Student: The target is a spore coat protein from Eubacteriales: MQQMQQNNQPIQQGQAMLTSKNLTILEDMLNYESLNYKKLDMYAQNCNDPQLKDICNKAAQLHKQHFNMLFNYLNSHNKPAQQQ
The starting binder is a nanobody, numbered sequentially along its chain: QVKLQQSGGGLVQPGGSLRLSCAASESISGFYIMGWYRQAPGNQRELVATITSSGRTDYADSVKGRFTISRDNAKNTVYLQMNNLEPGDTAVYYCNLEVFESSGSVYDYWGQGTQVTVSS

Folding the sequences together gives this model.
Amino acid sequence: MQQMQQNNQPIQQGQAMLTSKNLTILEDMLNYESLNYKKLDMYAQNCNDPQLKDICNKAAQLHKQHFNMLFNYLNSHNKPAQQQ
Amino acid sequence: QVKLQQSGGGLVQPGGSLRLSCAASESISGFYIMGWYRQAPGNQRELVATITSSGRTDYADSVKGRFTISRDNAKNTVYLQMNNLEPGDTAVYYCNLEVFESSGSVYDYWGQGTQVTVSS
């Protein structure tokens, strides 16, 4: 008996392993969001118009948030598996 | 604390080639993007080439087909092979590493800079 004694048995989430196809899609999305974050950060640094600079910074933060959502999903489903 | 050590660079004639290297002081786990920016005197900094921890590459339009970024994980090193160099490629090239943590933090590390001069 190796469960916690507080009896929180329904630990049921994010334990499924990713298939190789789904992992490929997820990695492509992670690459997309991280790259766009990086590009928009550069655009903001190079922009002279304060309003456009602010838009670029906000857009960059949205890509960072999307990256974090995808990364957390990966980590909650990333158990070692024998995949092709 | 990750440190980036750059090497390579120098003076080359138009049409020539150079290879830049950027070695990280330790292996980087997790998701990251590594690559180069460049900046010529009087100009804004430009993103040149990147490679992610999963191996995906991206290039500025001005260097596509001439530059190739690659990675040697055993040496914690990325390389930028620059072929068919043009005077417009003259700049200081800075290696950059961005590490993405699951906490949501992103950490930036910068190399010291390497001069590339393309001159006839």

Tutor: Every structure and outcome here is computed by a prediction model, and none is measured.

Student: The binder's I33, in CDR1, rests against target S34 and K38. Is the I33S variant predicted to be a weaker or stronger partner?

Tutor: Much weaker, the prediction says, with no reliable binding position. Serine probably leaves empty the space that isoleucine's nonpolar bulk fills.

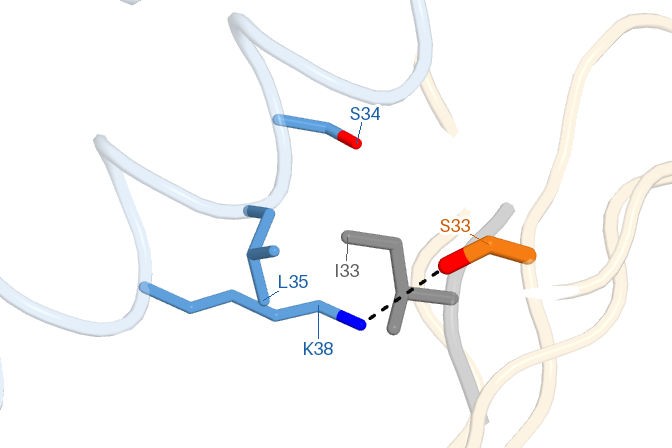
I33S beside target S34, L35 and K38, with the old side chain gray, the new one orange and target residues blue. In every panel, a dashed line is a polar contact in that particular model; the text goes by what most predictions agree on, which may be fewer bonds.

Student: Binder R56, in CDR2, touches target N31 and holds D28 by a salt bridge and backbone hydrogen bond. F100, in CDR3, meets target S34, Y37 and F67. What would you anticipate from R56F+F100Y?

Tutor: A predicted decline, with the placement uncertain. The added hydroxyl may suit that largely aromatic patch poorly, but the two replacements aren't separated.

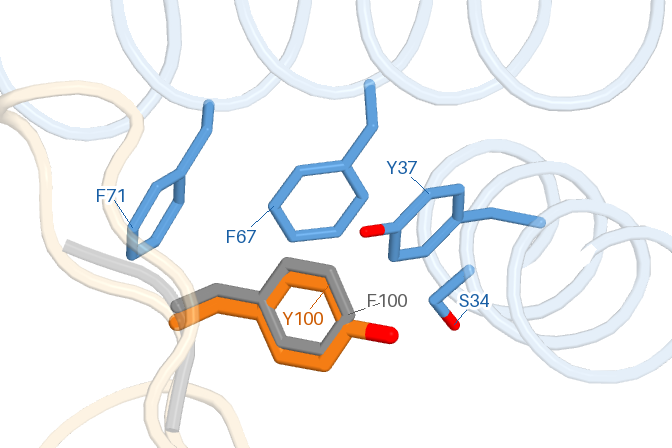
F100Y with target S34, Y37, F67 and F71.

Student: Would I33D, again beside target S34 and K38, be expected to raise or lower binding?

Tutor: Lower it sharply, most likely; the model finds no convincing fit. A nearby lysine apparently cannot compensate for putting a charge where nonpolar packing was.

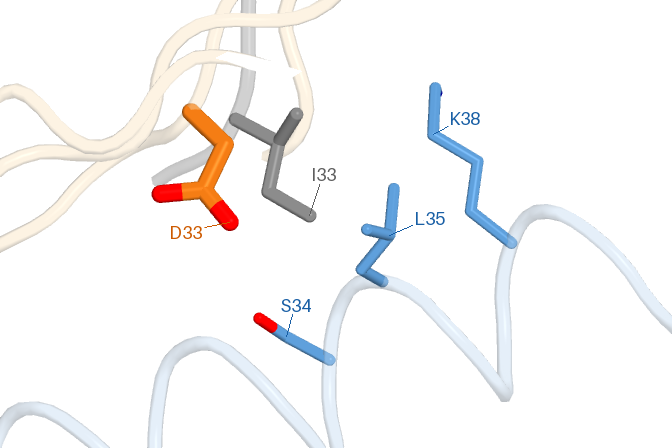
I33D, overlaid on the earlier design's pose, with target S34, L35 and K38.

Student: Binder D58 touches target L35 and pairs with K39, while R56 pairs with target D28. How would you describe the impact of R56N+D58N?

Tutor: Strongly negative, as modelled, leaving no dependable complex. Neutral asparagines can form neither salt bridge, though each loss's share is unknown.

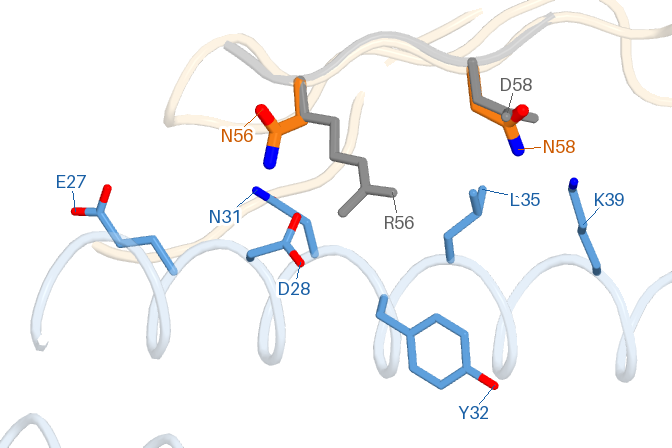
R56N+D58N, overlaid on the earlier pose, near target D28, N31, L35 and K39.

Student: What's the verdict on I33T+S103D? I33 lies on target S34 and K38, and CDR3's S103 has no steady contact.

Tutor: Very unfavorable: much weaker predicted binding and an unresolved position. Threonine branches like isoleucine but is smaller and polar, so I suspect it, without clearing D103.

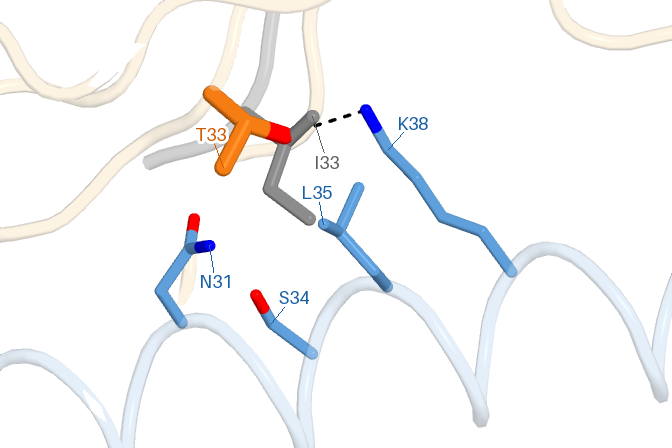
I33T with target N31, S34, L35 and K38.

Student: In CDR2, T52 hydrogen-bonds to target N31, and D58 pairs with target K39. What would you expect from T52S+D58E?

Tutor: Expect weaker binding, with no trustworthy structure to explain it. Both replacements keep their functional groups, so side-chain shape or reach may matter.

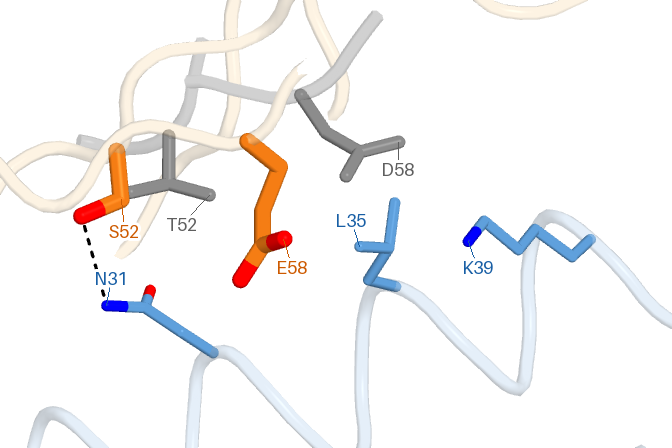
T52S+D58E with target N31, L35 and K39.

Student: Binder F31, in CDR1, contacts target L30, N31, S34, F67 and F71, and CDR2's T50 touches target K38. Is F31D+T50Q modelled as a weaker or stronger partner?

Tutor: Far weaker, it appears; the model cannot settle on an arrangement. Placing a charge against leucine and two phenylalanines is plausibly costly, although Q50 may contribute.

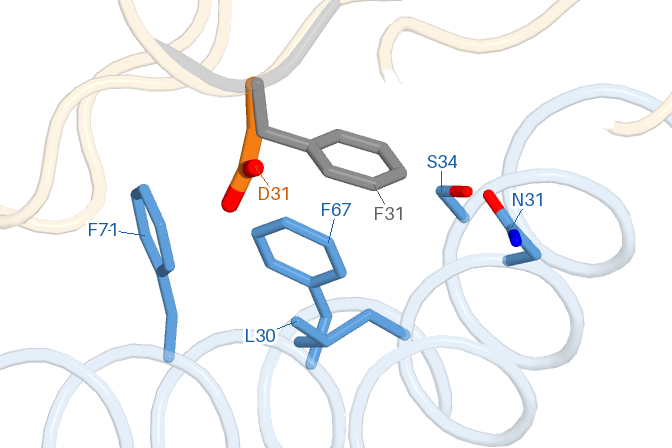
F31D, overlaid on the earlier pose, with target L30, N31, S34, F67 and F71.

Student: S54, in CDR2, hydrogen-bonds to target N31. What do you anticipate from S54G?

Tutor: A decline in computed binding, without a clear placement. Glycine offers the target no side chain and may loosen the loop.

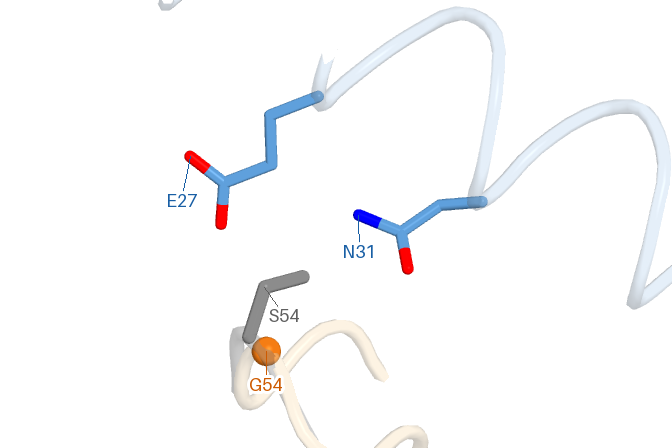
S54G with target E27 and N31.

Student: Binder F31 and F100 both touch target S34 and F67. Is F31V+F100V predicted to raise or lower binding?

Tutor: Lower it greatly, by prediction, and no credible fit emerges. Valine is hydrophobic too, but probably too short to cover what the rings cover together.

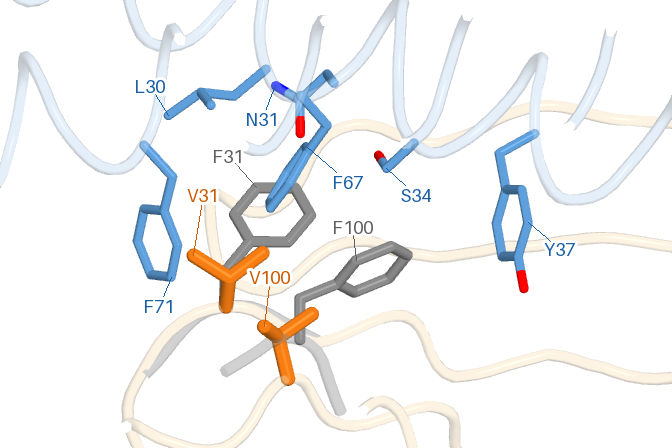
F31V+F100V, overlaid on the earlier pose, with target L30, S34, Y37, F67 and F71.

Student: Binder I33 leans on target S34 and K38, and CDR3's N96 hydrogen-bonds to that lysine. What is the impact of I33E+N96F?

Tutor: Heavily negative, most likely, with the complex ill defined. Glutamate replaces nonpolar packing with charge, and phenylalanine cannot supply the hydrogen bond. Either could be responsible.

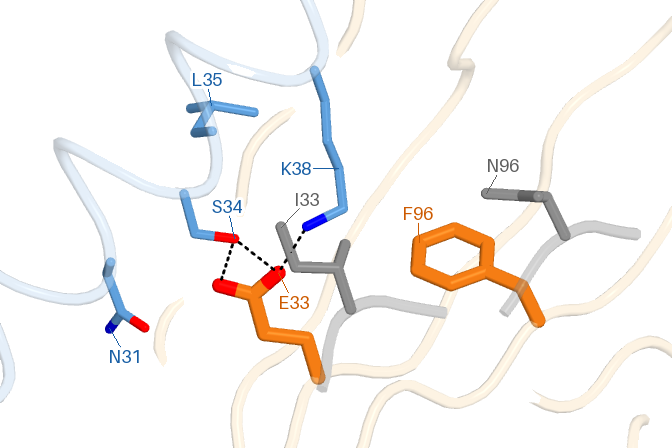
I33E+N96F with target N31, S34, L35 and K38.

Student: T50 touches target K38, while CDR3's S102 only grazes target F71, N72 and N75. What's the verdict on T50D+S102V?

Tutor: Favorable: stronger predicted binding, so this design becomes the incumbent. D50 forms a salt bridge with target K38, and V102 settles against F71. Binder T52 also reaches target L35, while framework R45 loses its hydrogen bond to target Q45. Charge pairing and nonpolar packing could each explain the gain.

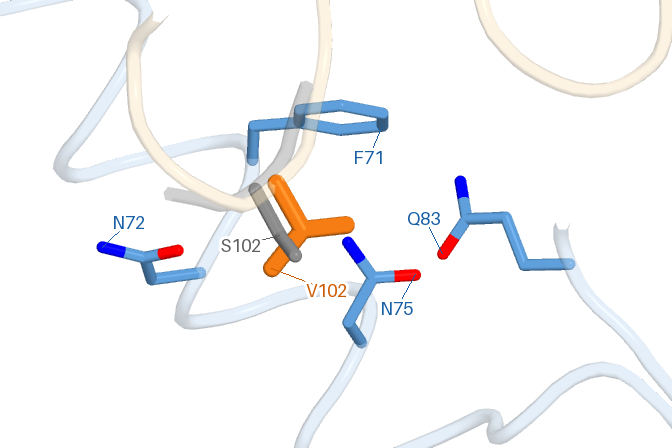
S102V with target F71, N72, N75 and Q83.

Student: In that incumbent, S54 touches target E27 and bonds to N31, and V102 rests on target F71. What would you expect from S54R+V102A?

Tutor: Expect much weaker binding, with no reliable placement. Arginine may fit badly despite the nearby glutamate, and alanine offers the ring less surface.

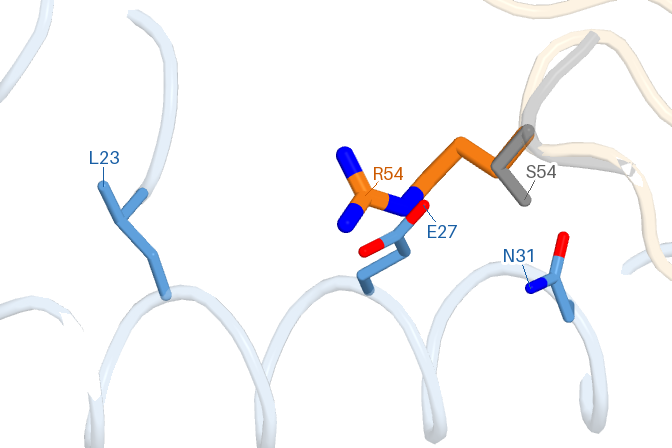
S54R, overlaid on the earlier pose, with target L23, E27 and N31.

Student: I33 now touches target S34, L35 and K38, and D50 pairs with that lysine. Is I33V+D50T predicted to be a weaker or stronger partner?

Tutor: Weaker, it appears. V33 keeps only target K38, T50 touches it without a salt bridge, and binder T52 loses target L35. Reduced packing and the missing charge may both count.

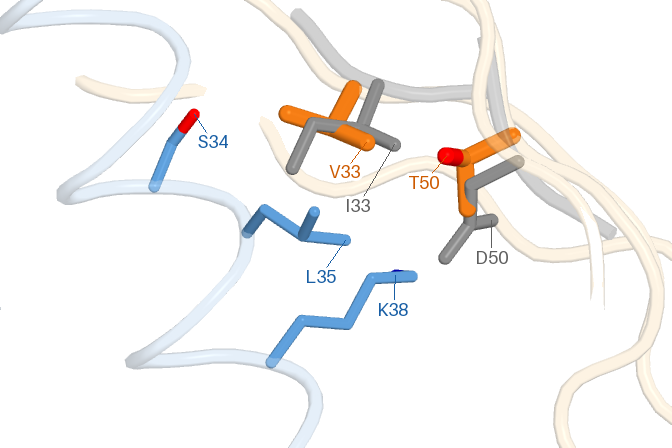
I33V+D50T with target S34, L35 and K38.

Student: What would you anticipate from S54L, replacing the serine that touches target E27 and hydrogen-bonds to N31?

Tutor: A predicted improvement, making it the incumbent. L54 lies against target E27, L30 and N31. The extra packing seemingly outweighs losing both that hydrogen bond and binder E98's salt bridge to target K38.

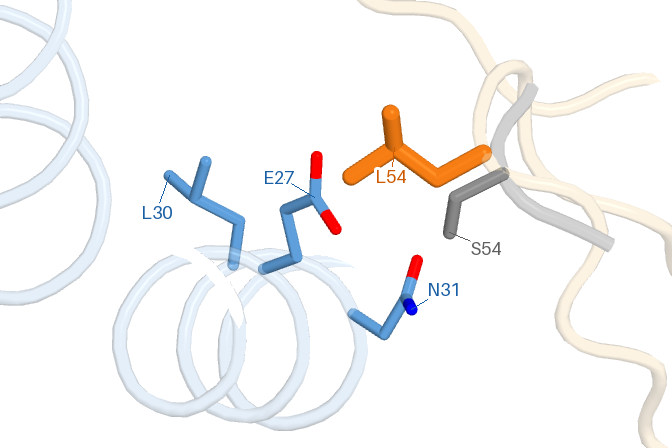
S54L with target E27, L30 and N31.

Student: R56 pairs with target D28 and touches N31 and L35. Would R56F alone be expected to raise or lower binding?

Tutor: Neither, most likely, so the incumbent stays. F56 keeps the N31 and L35 contacts, and framework L47 gains one with target K39. The salt bridge looks dispensable here, which casts suspicion on F100Y in the earlier pair, although that background differed.

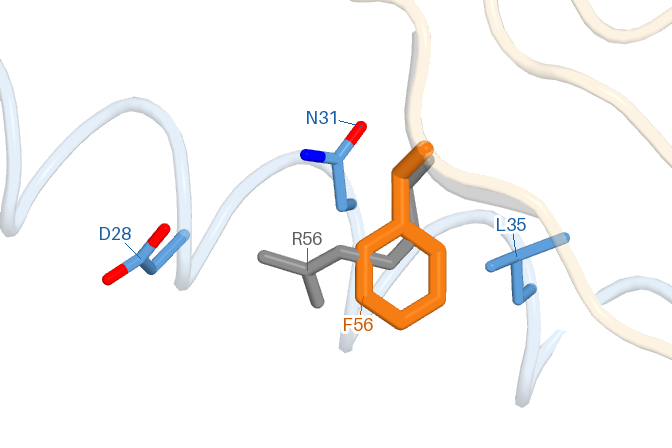
R56F with target D28, N31 and L35.

Student: In CDR3, E98 lies against target K38, and S105 has no steady contact. How would you describe the impact of E98S+S105D?

Tutor: Strongly positive, as computed, and this becomes the incumbent. S98 hydrogen-bonds to target K38, and binder D108 gains a salt bridge with it, while binder I33, Y37 and D50 stop packing against it. D50 now touches target L35, and V102's backbone bonds to target N72. Perhaps the smaller serine lets the lysine find better partners. D105 has no steady contact, but an indirect contribution remains possible.

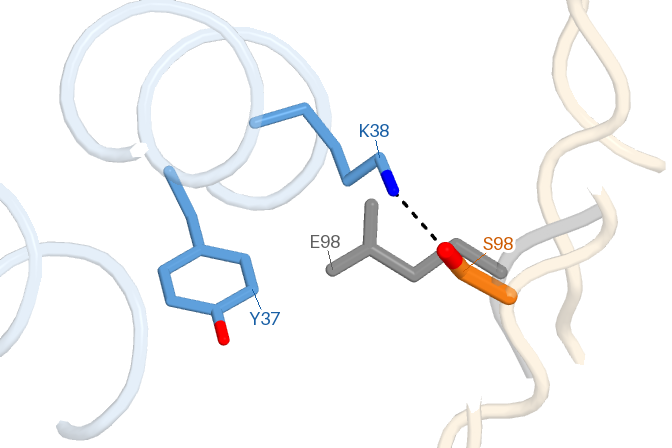
E98S with target Y37 and K38.

Student: L54 touches target E27 and N31, and F100 meets target S34, Y37 and F67. What's the verdict on L54R+F100L?

Tutor: Very unfavorable: far weaker predicted binding, with no convincing arrangement. Leucine may match the aromatic patch poorly, and arginine at 54 again accompanies a large drop, though neither is isolated.

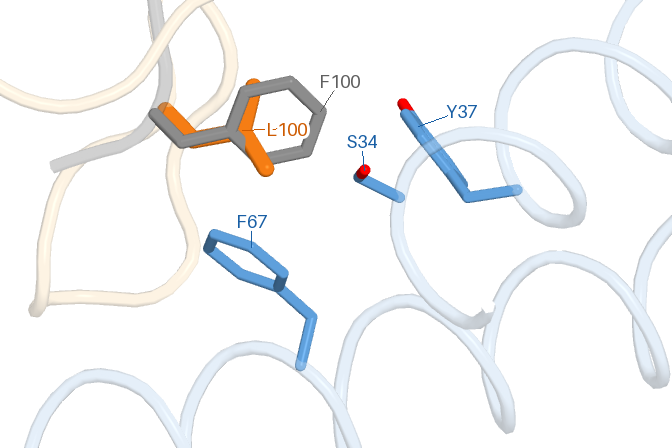
F100L, overlaid on the earlier pose, with target S34, Y37 and F67.

Student: Which design is best overall?

Tutor: The one carrying T50D+S54L+E98S+S102V+S105D, predicted to bind far better than the start, with a confidently modelled interface: QVKLQQSGGGLVQPGGSLRLSCAASESISGFYIMGWYRQAPGNQRELVADITSLGRTDYADSVKGRFTISRDNAKNTVYLQMNNLEPGDTAVYYCNLSVFEVSGDVYDYWGQGTQVTVSS

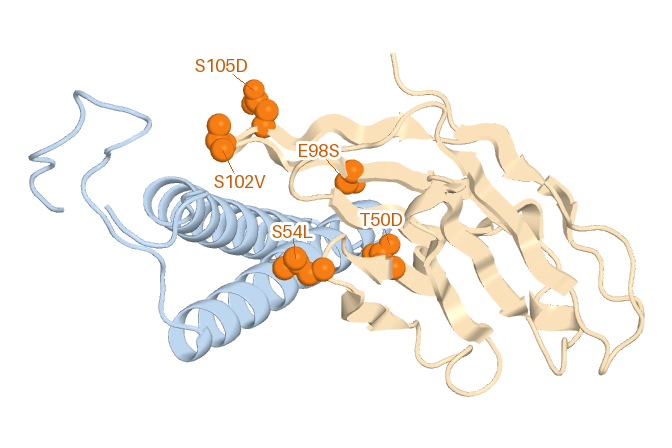
The final complex, with the target pale blue, the binder pale orange and side chains that differ from the start as orange spheres.

Student: So what does this target want from a binder?

Tutor: The predictions favor hydrophobic cover for its helical surface: binder F31 and F100 on the patch formed by target L30, Y37, F67 and F71, V102 beside target F71, I33 against target S34 and L35, and L54 against target E27 and N31.

They also favor polar partners for the target's lysines: binder N96, S98 and D108 around K38, and D58 opposite K39. Binder T52 hydrogen-bonds to target N31, and aspartate is retained at binder 50, though its own contribution is uncertain. Position 56 accepts arginine or phenylalanine.

They disfavor smaller or polar residues at binder 33 and glycine at 54. From paired replacements alone, they also caution against replacing either phenylalanine, altering D58 or putting arginine at 54. An opposite charge nearby does not by itself justify a charged side chain; it also has to fit.